Antibody Fv designs against a probable acetyltransferase from Bacillota

The surface that this antibody Fv covered on its target, a probable acetyltransferase from Bacillota, was largely helical, with adjoining strands and loops. It mixed aromatic and aliphatic side chains with several glutamates. Every structure and binding effect described here was computed, not measured.

Target sequence: MIKQLVDPTDIRWPQVFDIWLSANIDAHKFIDASYWKEAFPFVKEMLPQAIVYVYEENQEILGFVGLEENNIAGIFVKNNAQGKGIGKQMLKKIKGKYDKLSLSVYVENRRALNFYIKEGFEVVSELIDETGHLEKTMDWKKDSF

Starting design: VH: QVQLVQSGGGLVKPGGSLRLSCAASGFTFDSDHSSWIRQAPGKGLEWVSDISYDSGSTEYADFVKGRLTISRDNVKNSMYLHMNSLRVEDTAVYYCARYYGLRSVWGQGTLVTVSA VL: EIVMTQSPGTLSLSPGETATLSCRASQMPFLKMIAWYQQRRGQAPRLLIYGASIRHTDTPDRFRGSGSGTDFILTISRLEPEDFAVYYCQYISPKRMTFGQGTKLEIK

Predicted complex (target, then binder):
């Protein structure tokens, strides 16, 4: 079940924070884990301020998507829940709510890059960020006739 | 409530050295990120250096490269800026700051004057 | 490296007016990790706004931060005499901290 987590005092936020940290470390082994660990206090303060949708089964959060307006800050799936189409289901929900979406993804995160290409995102620019690694900015637009 | 008290500034000749100190008192953060920021007379704020809580990560602005060294002593709840090969252009008020998440607390500033 | 560019350099207004201060990042900042500081003459900088839009403790509600992407705004409504100071924006990340060059808000 996919629903928005709105209340910043919701008891489920720690599950979201833990997924954020573990997923970024696992997906971005080309970046020292300390980068994500040092960012973690900032993220814990900022995520409840963002638009967050969670995928929940039996009161366990298995993944989430965070947004700022139409920008996807990230799609994250718990390591032991990957390969079950949860990312695609969450993205399908988001595509139903927005006419256009944007995001950034590291080129070296090939799984995520390939996922977004398969999901209809197109590269529109690239830059090297503060970590020294190349990111691609990607856009998606809903087809309408 | 954390208070940061700075010391160690003063007048030094070009090529000289100083050690700036920043001691914290009151409530402290276990995962704070500590920084030095400087401000030349009549100029804006300029980041100098950062150090992580466990001293495992240090970062320096490009203009500092090799001349200034940040360190911290968590037992004394203090951090330091070791300044070497000082130039006239390094004349500034130096602030220490501690960050917990996005929030920051600043010291009162310490004047360093580099003059022949 | 991200460069933070503030405009205008100087803004001259009267008490009671509204100030609009701009800060532009040369690249999209990590997670809107933008802060605004006030520095009154002879004092250390004081945190006003963090996370682009979140007021720090004791920051009056007439201070409002906004913005997204690379463009960020500090708005100060109903200017009071104590608000005439220099304002800095700052980008914060695990790797870098960068300040804008400042906007001086002076009494007309």
């Amino acid at each position: 079940m996919i629903k928005q987590l709105v209340d910043p005092t919701d008891i489920r936020w720690p599950q979201v924070f833990d997924i954020w940290l573990s997923a970024n470390i696992d997906a971005h082994k080309f970046i020292d884990a300390s980068y994500w660990k040092e960012a973690f206090p900032f993220v814990k303060e900022m995520l409840p301020q963002a638009i967050v949708y969670v995928y929940e089964e039996n009161q366990e959060i298995l993944g989430f998507v965070g947004l700022e307006e139409n920008n996807i800050a990230g799609i994250f799936v718990k390591n032991n829940a990957q390969g079950k189409g949860i990312g695609k289901q969450m993205l399908k929900k988001i595509k139903g709510k927005y006419d256009k979406l944007s995001l950034s993804v590291y080129v070296e995160n090939r799984r995520a890059l390939n996922f977004y290409i398969k999901e209809g995102f197109e590269v529109v620019s690239e830059l090297i960020d503060e970590t020294g690694h190349l990111e691609k900015t990607m856009d998606w637009k809903k087809d309408s006739f | 409530q954390v208070q940061l008290v700075q010391s160690g500034g003063g007048l030094v000749k070009p090529g000289g050295s100083l050690r700036l100190s920043c001691a914290a008192s009151g409530f402290t953060f276990d995962s704070d990120h500590s920084s030095w920021i400087r401000q030349a007379p009549g100029k804006g704020l300029e980041w100098v250096s950062d150090i992580s809580y466990d001293s495992g990560s240090t970062e320096y602005a490009d203009f500092v490269k090799g001349r200034l060294t940040i360190s911290r002593d968590n037992v004394k709840n203090s951090m330091y800026l070791h300044m070497n090969s000082l130039r006239v252009e390094d004349t500034a008020v130096y602030y220490c700051a501690r960050y917990y998440g996005l929030r920051s607390v600043w010291g009162q500033g310490t004047l360093v004057t580099v003059s022949a | 490296e991200i460069v933070m560019t503030q405009s205008p350099g100087t803004l001259s207004l009267s008490p009671g007016e509204t100030a609009t201060l701009s800060c532009r990042a040369s690249q999209m900042p990590f997670l809107k990790m933008i802060a605004w500081y006030q520095q009154r003459r002879g004092q250390a900088p004081r945190l006003l706004i963090y996370g682009a839009s979140i007021r720090h403790t004791d920051t009056p509600d007439r201070f409002r931060g906004s913005g997204s992407g690379t463009d960020f705004i500090l708005t100060i409504s109903r200017l009071e005499p104590e608000d005439f100071a220099v304002y800095y924006c700052q980008y914060i990340s695990p790797k870098r901290m960068t300040f804008g060059q400042g906007t001086k808000l002076e009494i007309k």

Numbering runs sequentially along each chain, without an antibody numbering scheme. At the start, heavy-chain Leu102 lay against target Phe42 and Met46, and heavy-chain Arg103 formed a salt bridge with target Glu45. Light-chain Met33 and Ile92 also met Phe42. In light-chain CDR-L3, Tyr91 and Ser93 hydrogen-bonded to target Glu130, while Pro94 and Lys95 rested on target Tyr35.

The first mutant combined light-chain p.Phe30Tyr, p.His56Asp and p.Arg96Ile, and was predicted to bind more tightly than the starting design. Phe30, in CDR-L1, had only grazed target Ala39, whereas the tyrosine packed against target Trp20 and hydrogen-bonded to it. Light-chain Leu31 gained contacts with target Met46 and Glu68 as light-chain Lys32 lost its packing on Glu68. Positions 56 and 96 had no steady target contact before or after. A ring tipped with a hydroxyl plausibly suited Trp20, although the tyrosine's share was not isolated. All three mutations were kept.

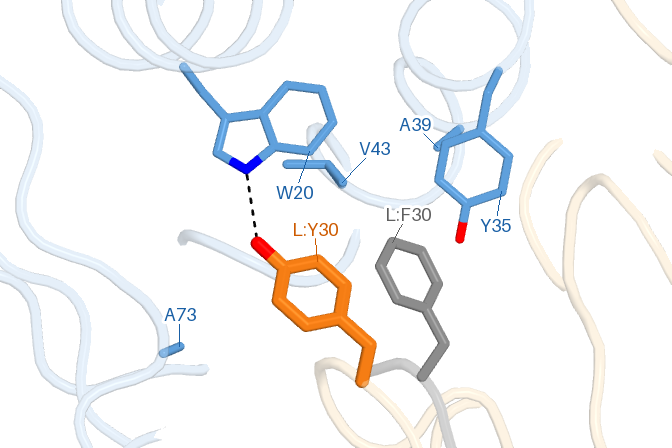
Light-chain p.Phe30Tyr near target Trp20, Ala39 and Val43, with the old side chain gray, the new one orange and target residues blue. In every panel, a dashed line is a polar contact in that particular model; the discussion ignores those that don't recur across predictions.

Heavy-chain p.Leu102Ile, together with light-chain p.Leu31Val and p.Gly51Ala, gave a mutant predicted to bind far more weakly than the best design so far. Leu102, in CDR-H3, had covered target Phe42 and Met46, Leu31 had covered Val43 and Met46, and Gly51 had sat at the edge of Met46. The mutant could not be placed reliably on the target, so its contacts were unknown. Branching nearer the backbone or an added methyl group may have spoiled the fit around Met46. The set was dropped.

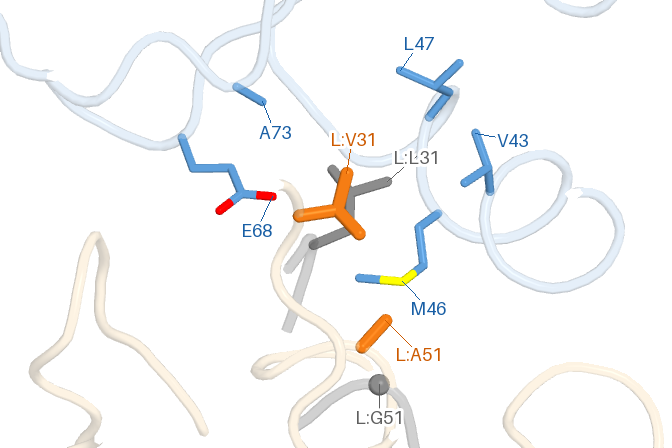
Light-chain p.Leu31Val and p.Gly51Ala with target Val43, Met46, Leu47 and Glu68.

Heavy-chain p.Asp30Ser, in CDR-H1, led to tighter predicted binding and was carried forward. Neither side chain made steady contact with the target. Elsewhere, light-chain Leu31 reached target Leu47, light-chain Ile54 reached Met46, and the light-chain Lys95 backbone hydrogen-bonded to Glu130, while light-chain Tyr91 lost its bond to that glutamate. Shedding a negative charge may have helped against an acidic surface, but any such effect was indirect.

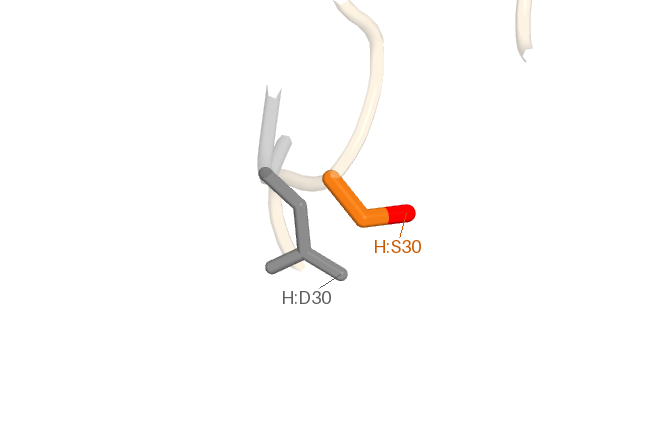
Heavy-chain p.Asp30Ser, with no target residue close enough to be drawn.

A mutant carrying heavy-chain p.Arg103Tyr and light-chain p.Tyr30Val and p.Tyr91Ile was predicted to bind much more weakly and was set aside. Arg103 had paired with target Glu45, Tyr30 had engaged Trp20 and Val43, and Tyr91 had only brushed Glu130. No dependable binding arrangement emerged. Tyrosine lacks the charge for a salt bridge, and valine lacks both ring and hydroxyl, so several losses may have added up.

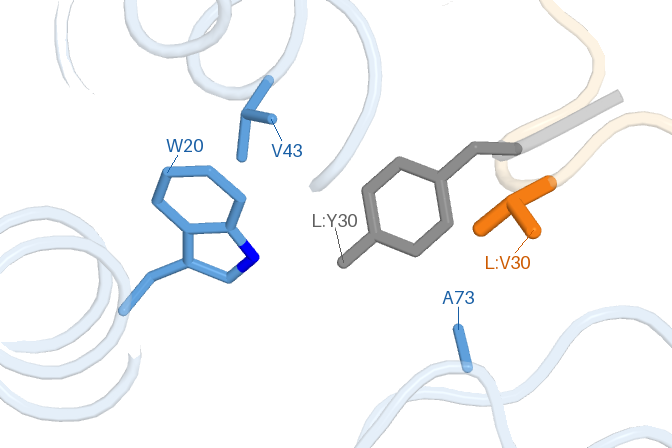
Light-chain p.Tyr30Val, laid onto the earlier design's pose, with target Trp20, Val43 and Ala73.

With light-chain p.Gly51Ile alone, predicted binding became far weaker. This CDR-L2 glycine had made only glancing contact with target Met46, and the mutant's position on the target was uncertain. There may have been no room for a side chain, or the loop may have needed a backbone shape that glycine adopts easily. Glycine stayed.

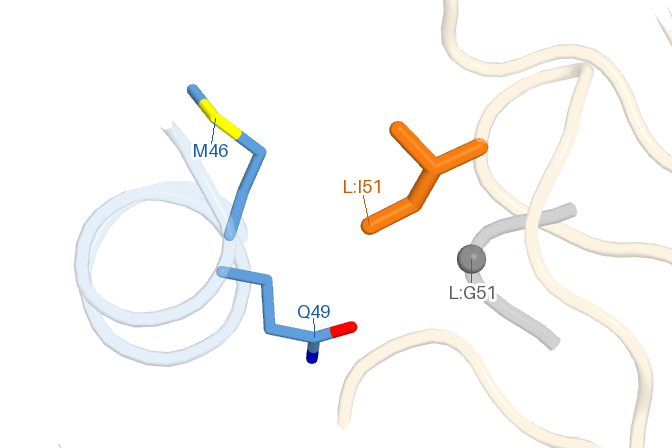
Light-chain p.Gly51Ile beside target Met46 and Gln49.

Heavy-chain p.Gly101Ser joined light-chain p.Lys32Asp and p.Ser93Arg in a mutant predicted to bind far more weakly. Gly101 had skimmed target Pro41, Phe42 and Glu45, Lys32 had been near Met46 and Glu68, and Ser93 had hydrogen-bonded to Glu130. The modelling gave no trustworthy complex. Aspartate could have repelled Glu68, and arginine, despite its complementary charge, could have been too long for the serine's place. None of these mutations was kept.

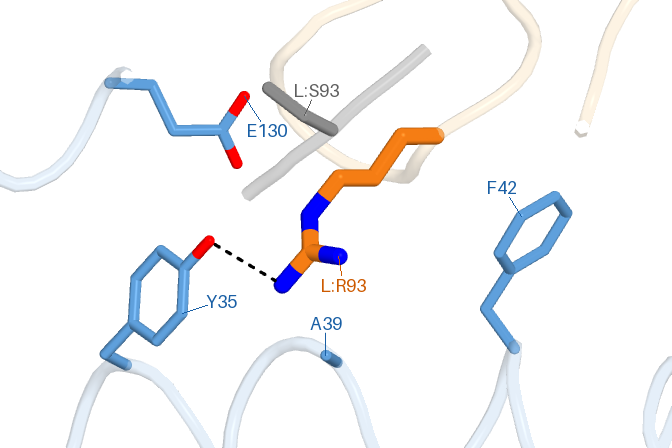
Light-chain p.Ser93Arg with target Tyr35, Ala39, Phe42 and Glu130.

Heavy-chain p.Gly101Ser appeared again with light-chain p.Leu31Asp and p.Tyr91Phe, and this mutant too was predicted to bind much more weakly. Leu31 had been nestled among target Val43, Met46, Leu47 and Glu68, while Gly101 and Tyr91 had made only marginal contacts. The mutant had no reliable placement. A carboxylate among hydrophobic residues and next to a glutamate was a likely liability, though the other mutations could have contributed. The best design so far stood.

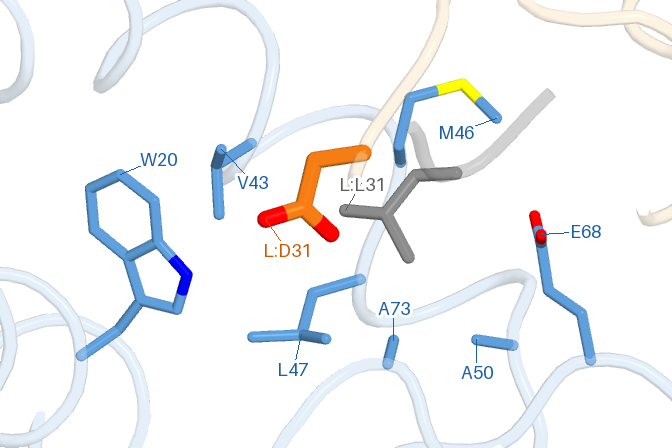
Light-chain p.Leu31Asp among target Val43, Met46, Leu47 and Glu68.

The heavy-chain mutations p.Ser34Met, p.Tyr53Arg and p.Tyr100Glu together produced a design predicted to bind more tightly, which became the best design so far. Positions 34 and 53, in CDR-H1 and CDR-H2, had no steady target contact in either form. Position 100 remained at the fringe of target Glu45, even as a glutamate. The contacts did not explain the gain, and no single mutation could be credited.

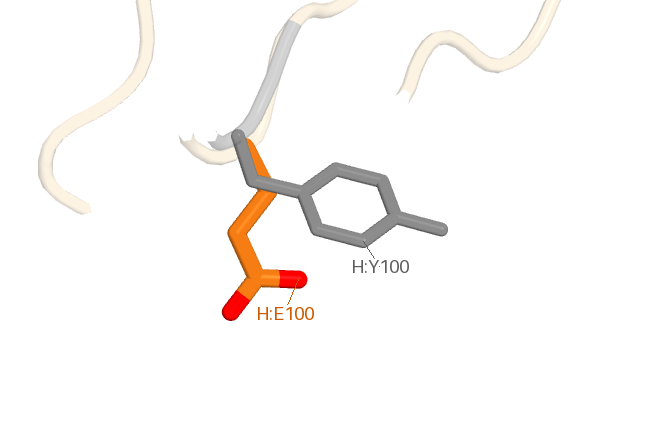
Heavy-chain p.Tyr100Glu, with no target residue near enough to be shown.

Light-chain p.Gly51Asn was predicted to weaken binding greatly and was discarded. The glycine's slight contact with target Met46 gave way to a complex that could not be modelled with confidence. Since a polar side chain fared as poorly as isoleucine, limited space or backbone geometry seemed a likelier cause than polarity.

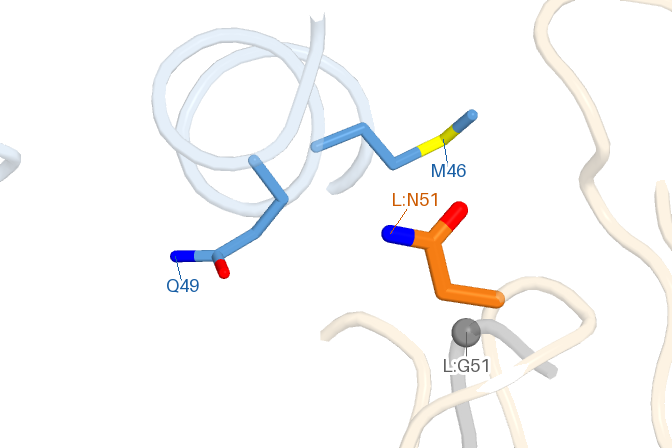
Light-chain p.Gly51Asn beside target Met46 and Gln49.

Heavy-chain p.Ser52Ala, in CDR-H2, left predicted binding essentially unchanged and was not adopted. Serine and alanine both just reached target Glu38, suggesting that the hydroxyl contributed little. The salt bridge between heavy-chain Arg103 and target Glu45 also disappeared, without an evident net cost.

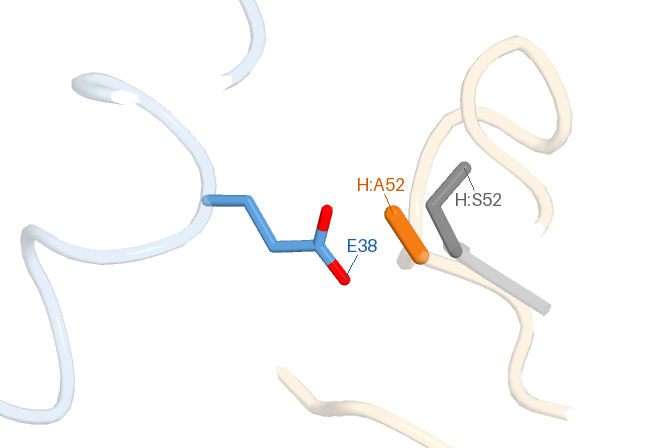
Heavy-chain p.Ser52Ala near target Glu38.

For heavy-chain p.Ser57Gly and p.Gly101Asp combined with light-chain p.Pro94Arg, the prediction was far weaker binding. Position 57 lost its packing against target Glu38, and Asp101 brought a negative charge close to Glu45. Pro94 had rested on target Tyr35, Glu38 and Ala39; the arginine kept the latter two, reached Phe42 and formed a salt bridge with Glu38, but left Tyr35. Light-chain Ile54 also lost Met46, and the light-chain Lys95 backbone lost its bond to Glu130. Repulsion and lost contacts may have outweighed the new ion pair. The set was dropped.

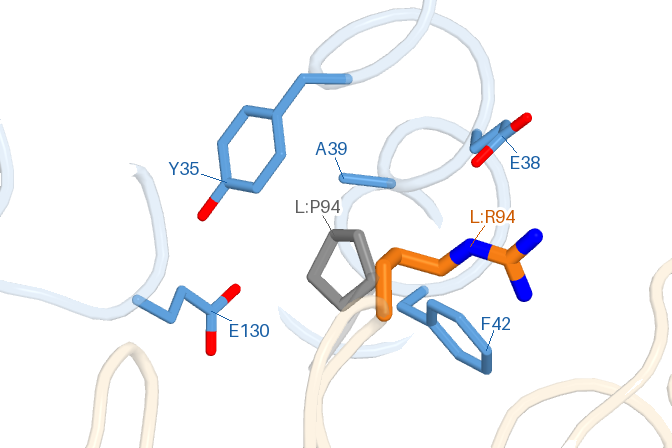
Light-chain p.Pro94Arg with target Tyr35, Glu38, Ala39 and Phe42.

On its own, light-chain p.Tyr30Asp was predicted to bind far more weakly. The tyrosine had hydrogen-bonded to target Trp20 and packed against Trp20 and Val43, whereas the aspartate merely approached Glu68. Light-chain Leu31 and Met33 lost their respective contacts with target Leu47 and Met46. The large ring therefore appeared to help seat the whole of CDR-L1, and it was retained.

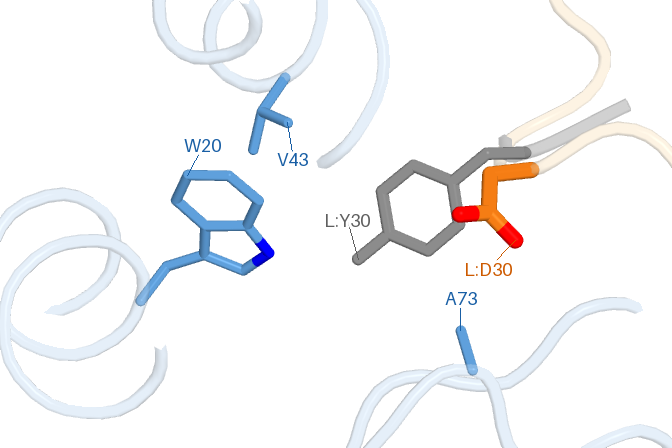
Light-chain p.Tyr30Asp with target Trp20, Val43 and Ala73.

Tighter binding was predicted for light-chain p.Tyr91Trp, which was kept. Like the tyrosine, the tryptophan made only slight contact with target Glu130, but heavy-chain Leu102 gained packing against target Glu45. The larger ring may have acted by supporting neighbouring loops, since its own target contact did not account for the change.

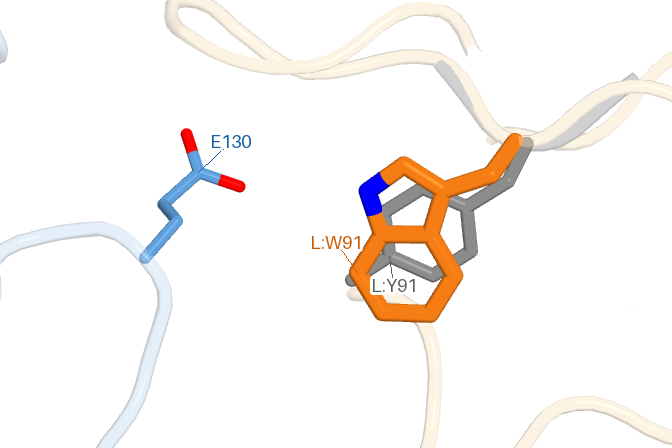
Light-chain p.Tyr91Trp near target Glu130.

The heavy-chain p.Gly101Tyr mutant was predicted to bind more weakly than the best design so far and was not kept. Where glycine had lightly touched target Pro41, Phe42 and Glu45, tyrosine packed against Pro41, and light-chain Tyr50 gained a hydrogen bond to Glu45. These added contacts did not explain the decline. A side chain here may have hindered the close approach or the shape of CDR-H3.

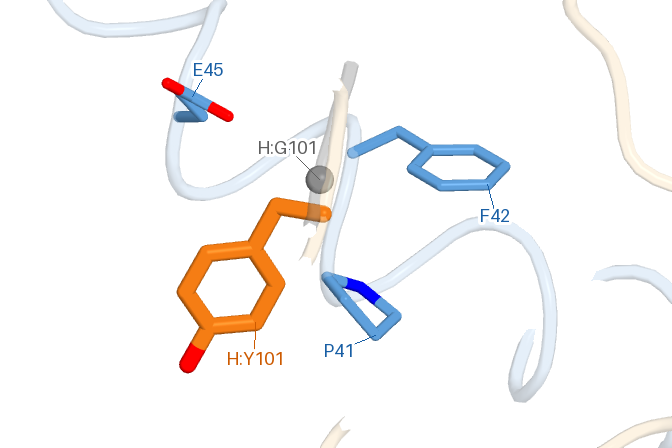
Heavy-chain p.Gly101Tyr with target Pro41, Phe42 and Glu45.

The overall best design carried heavy-chain p.Asp30Ser, p.Ser34Met, p.Tyr53Arg and p.Tyr100Glu, and light-chain p.Phe30Tyr, p.His56Asp, p.Tyr91Trp and p.Arg96Ile. It was predicted to bind far more tightly than the starting design, with a confidently modelled interface.

Final design: VH: QVQLVQSGGGLVKPGGSLRLSCAASGFTFSSDHMSWIRQAPGKGLEWVSDISRDSGSTEYADFVKGRLTISRDNVKNSMYLHMNSLRVEDTAVYYCARYEGLRSVWGQGTLVTVSA VL: EIVMTQSPGTLSLSPGETATLSCRASQMPYLKMIAWYQQRRGQAPRLLIYGASIRDTDTPDRFRGSGSGTDFILTISRLEPEDFAVYYCQWISPKIMTFGQGTKLEIK

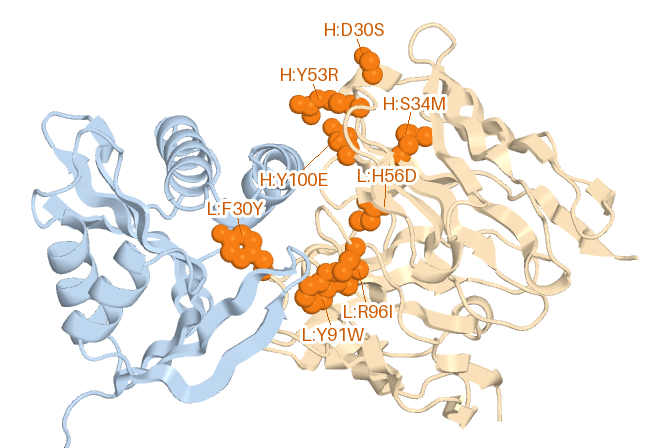
The whole final complex, with the target pale blue, the binder pale orange and side chains that differ from the start as orange spheres.

Overall, the predictions favored hydrophobic cover for target Phe42, Val43, Met46 and Leu47, supplied by heavy-chain Leu102 and light-chain Leu31, Met33, Ile54, Ile92 and Met97. They favored tyrosine at light-chain 30, packing on target Trp20 and hydrogen-bonding to it, and tryptophan over tyrosine at light-chain 91. Around this core, light-chain Pro94 and Lys95 lay on target Tyr35, light-chain Ser93 hydrogen-bonded to Glu130, and heavy-chain Arg103 paired with Glu45, although none of these was tested alone.

The predictions disfavored replacing glycine at light-chain 51 or heavy-chain 101, and putting aspartate at light-chain 30. Mutants with aspartate at light-chain 31 or 32 or heavy-chain 101, all near target glutamates, also had much weaker predicted binding, though each carried other mutations. An extra salt bridge or hydrogen bond did not by itself ensure tighter predicted binding, while some gains came from positions that scarcely met the target.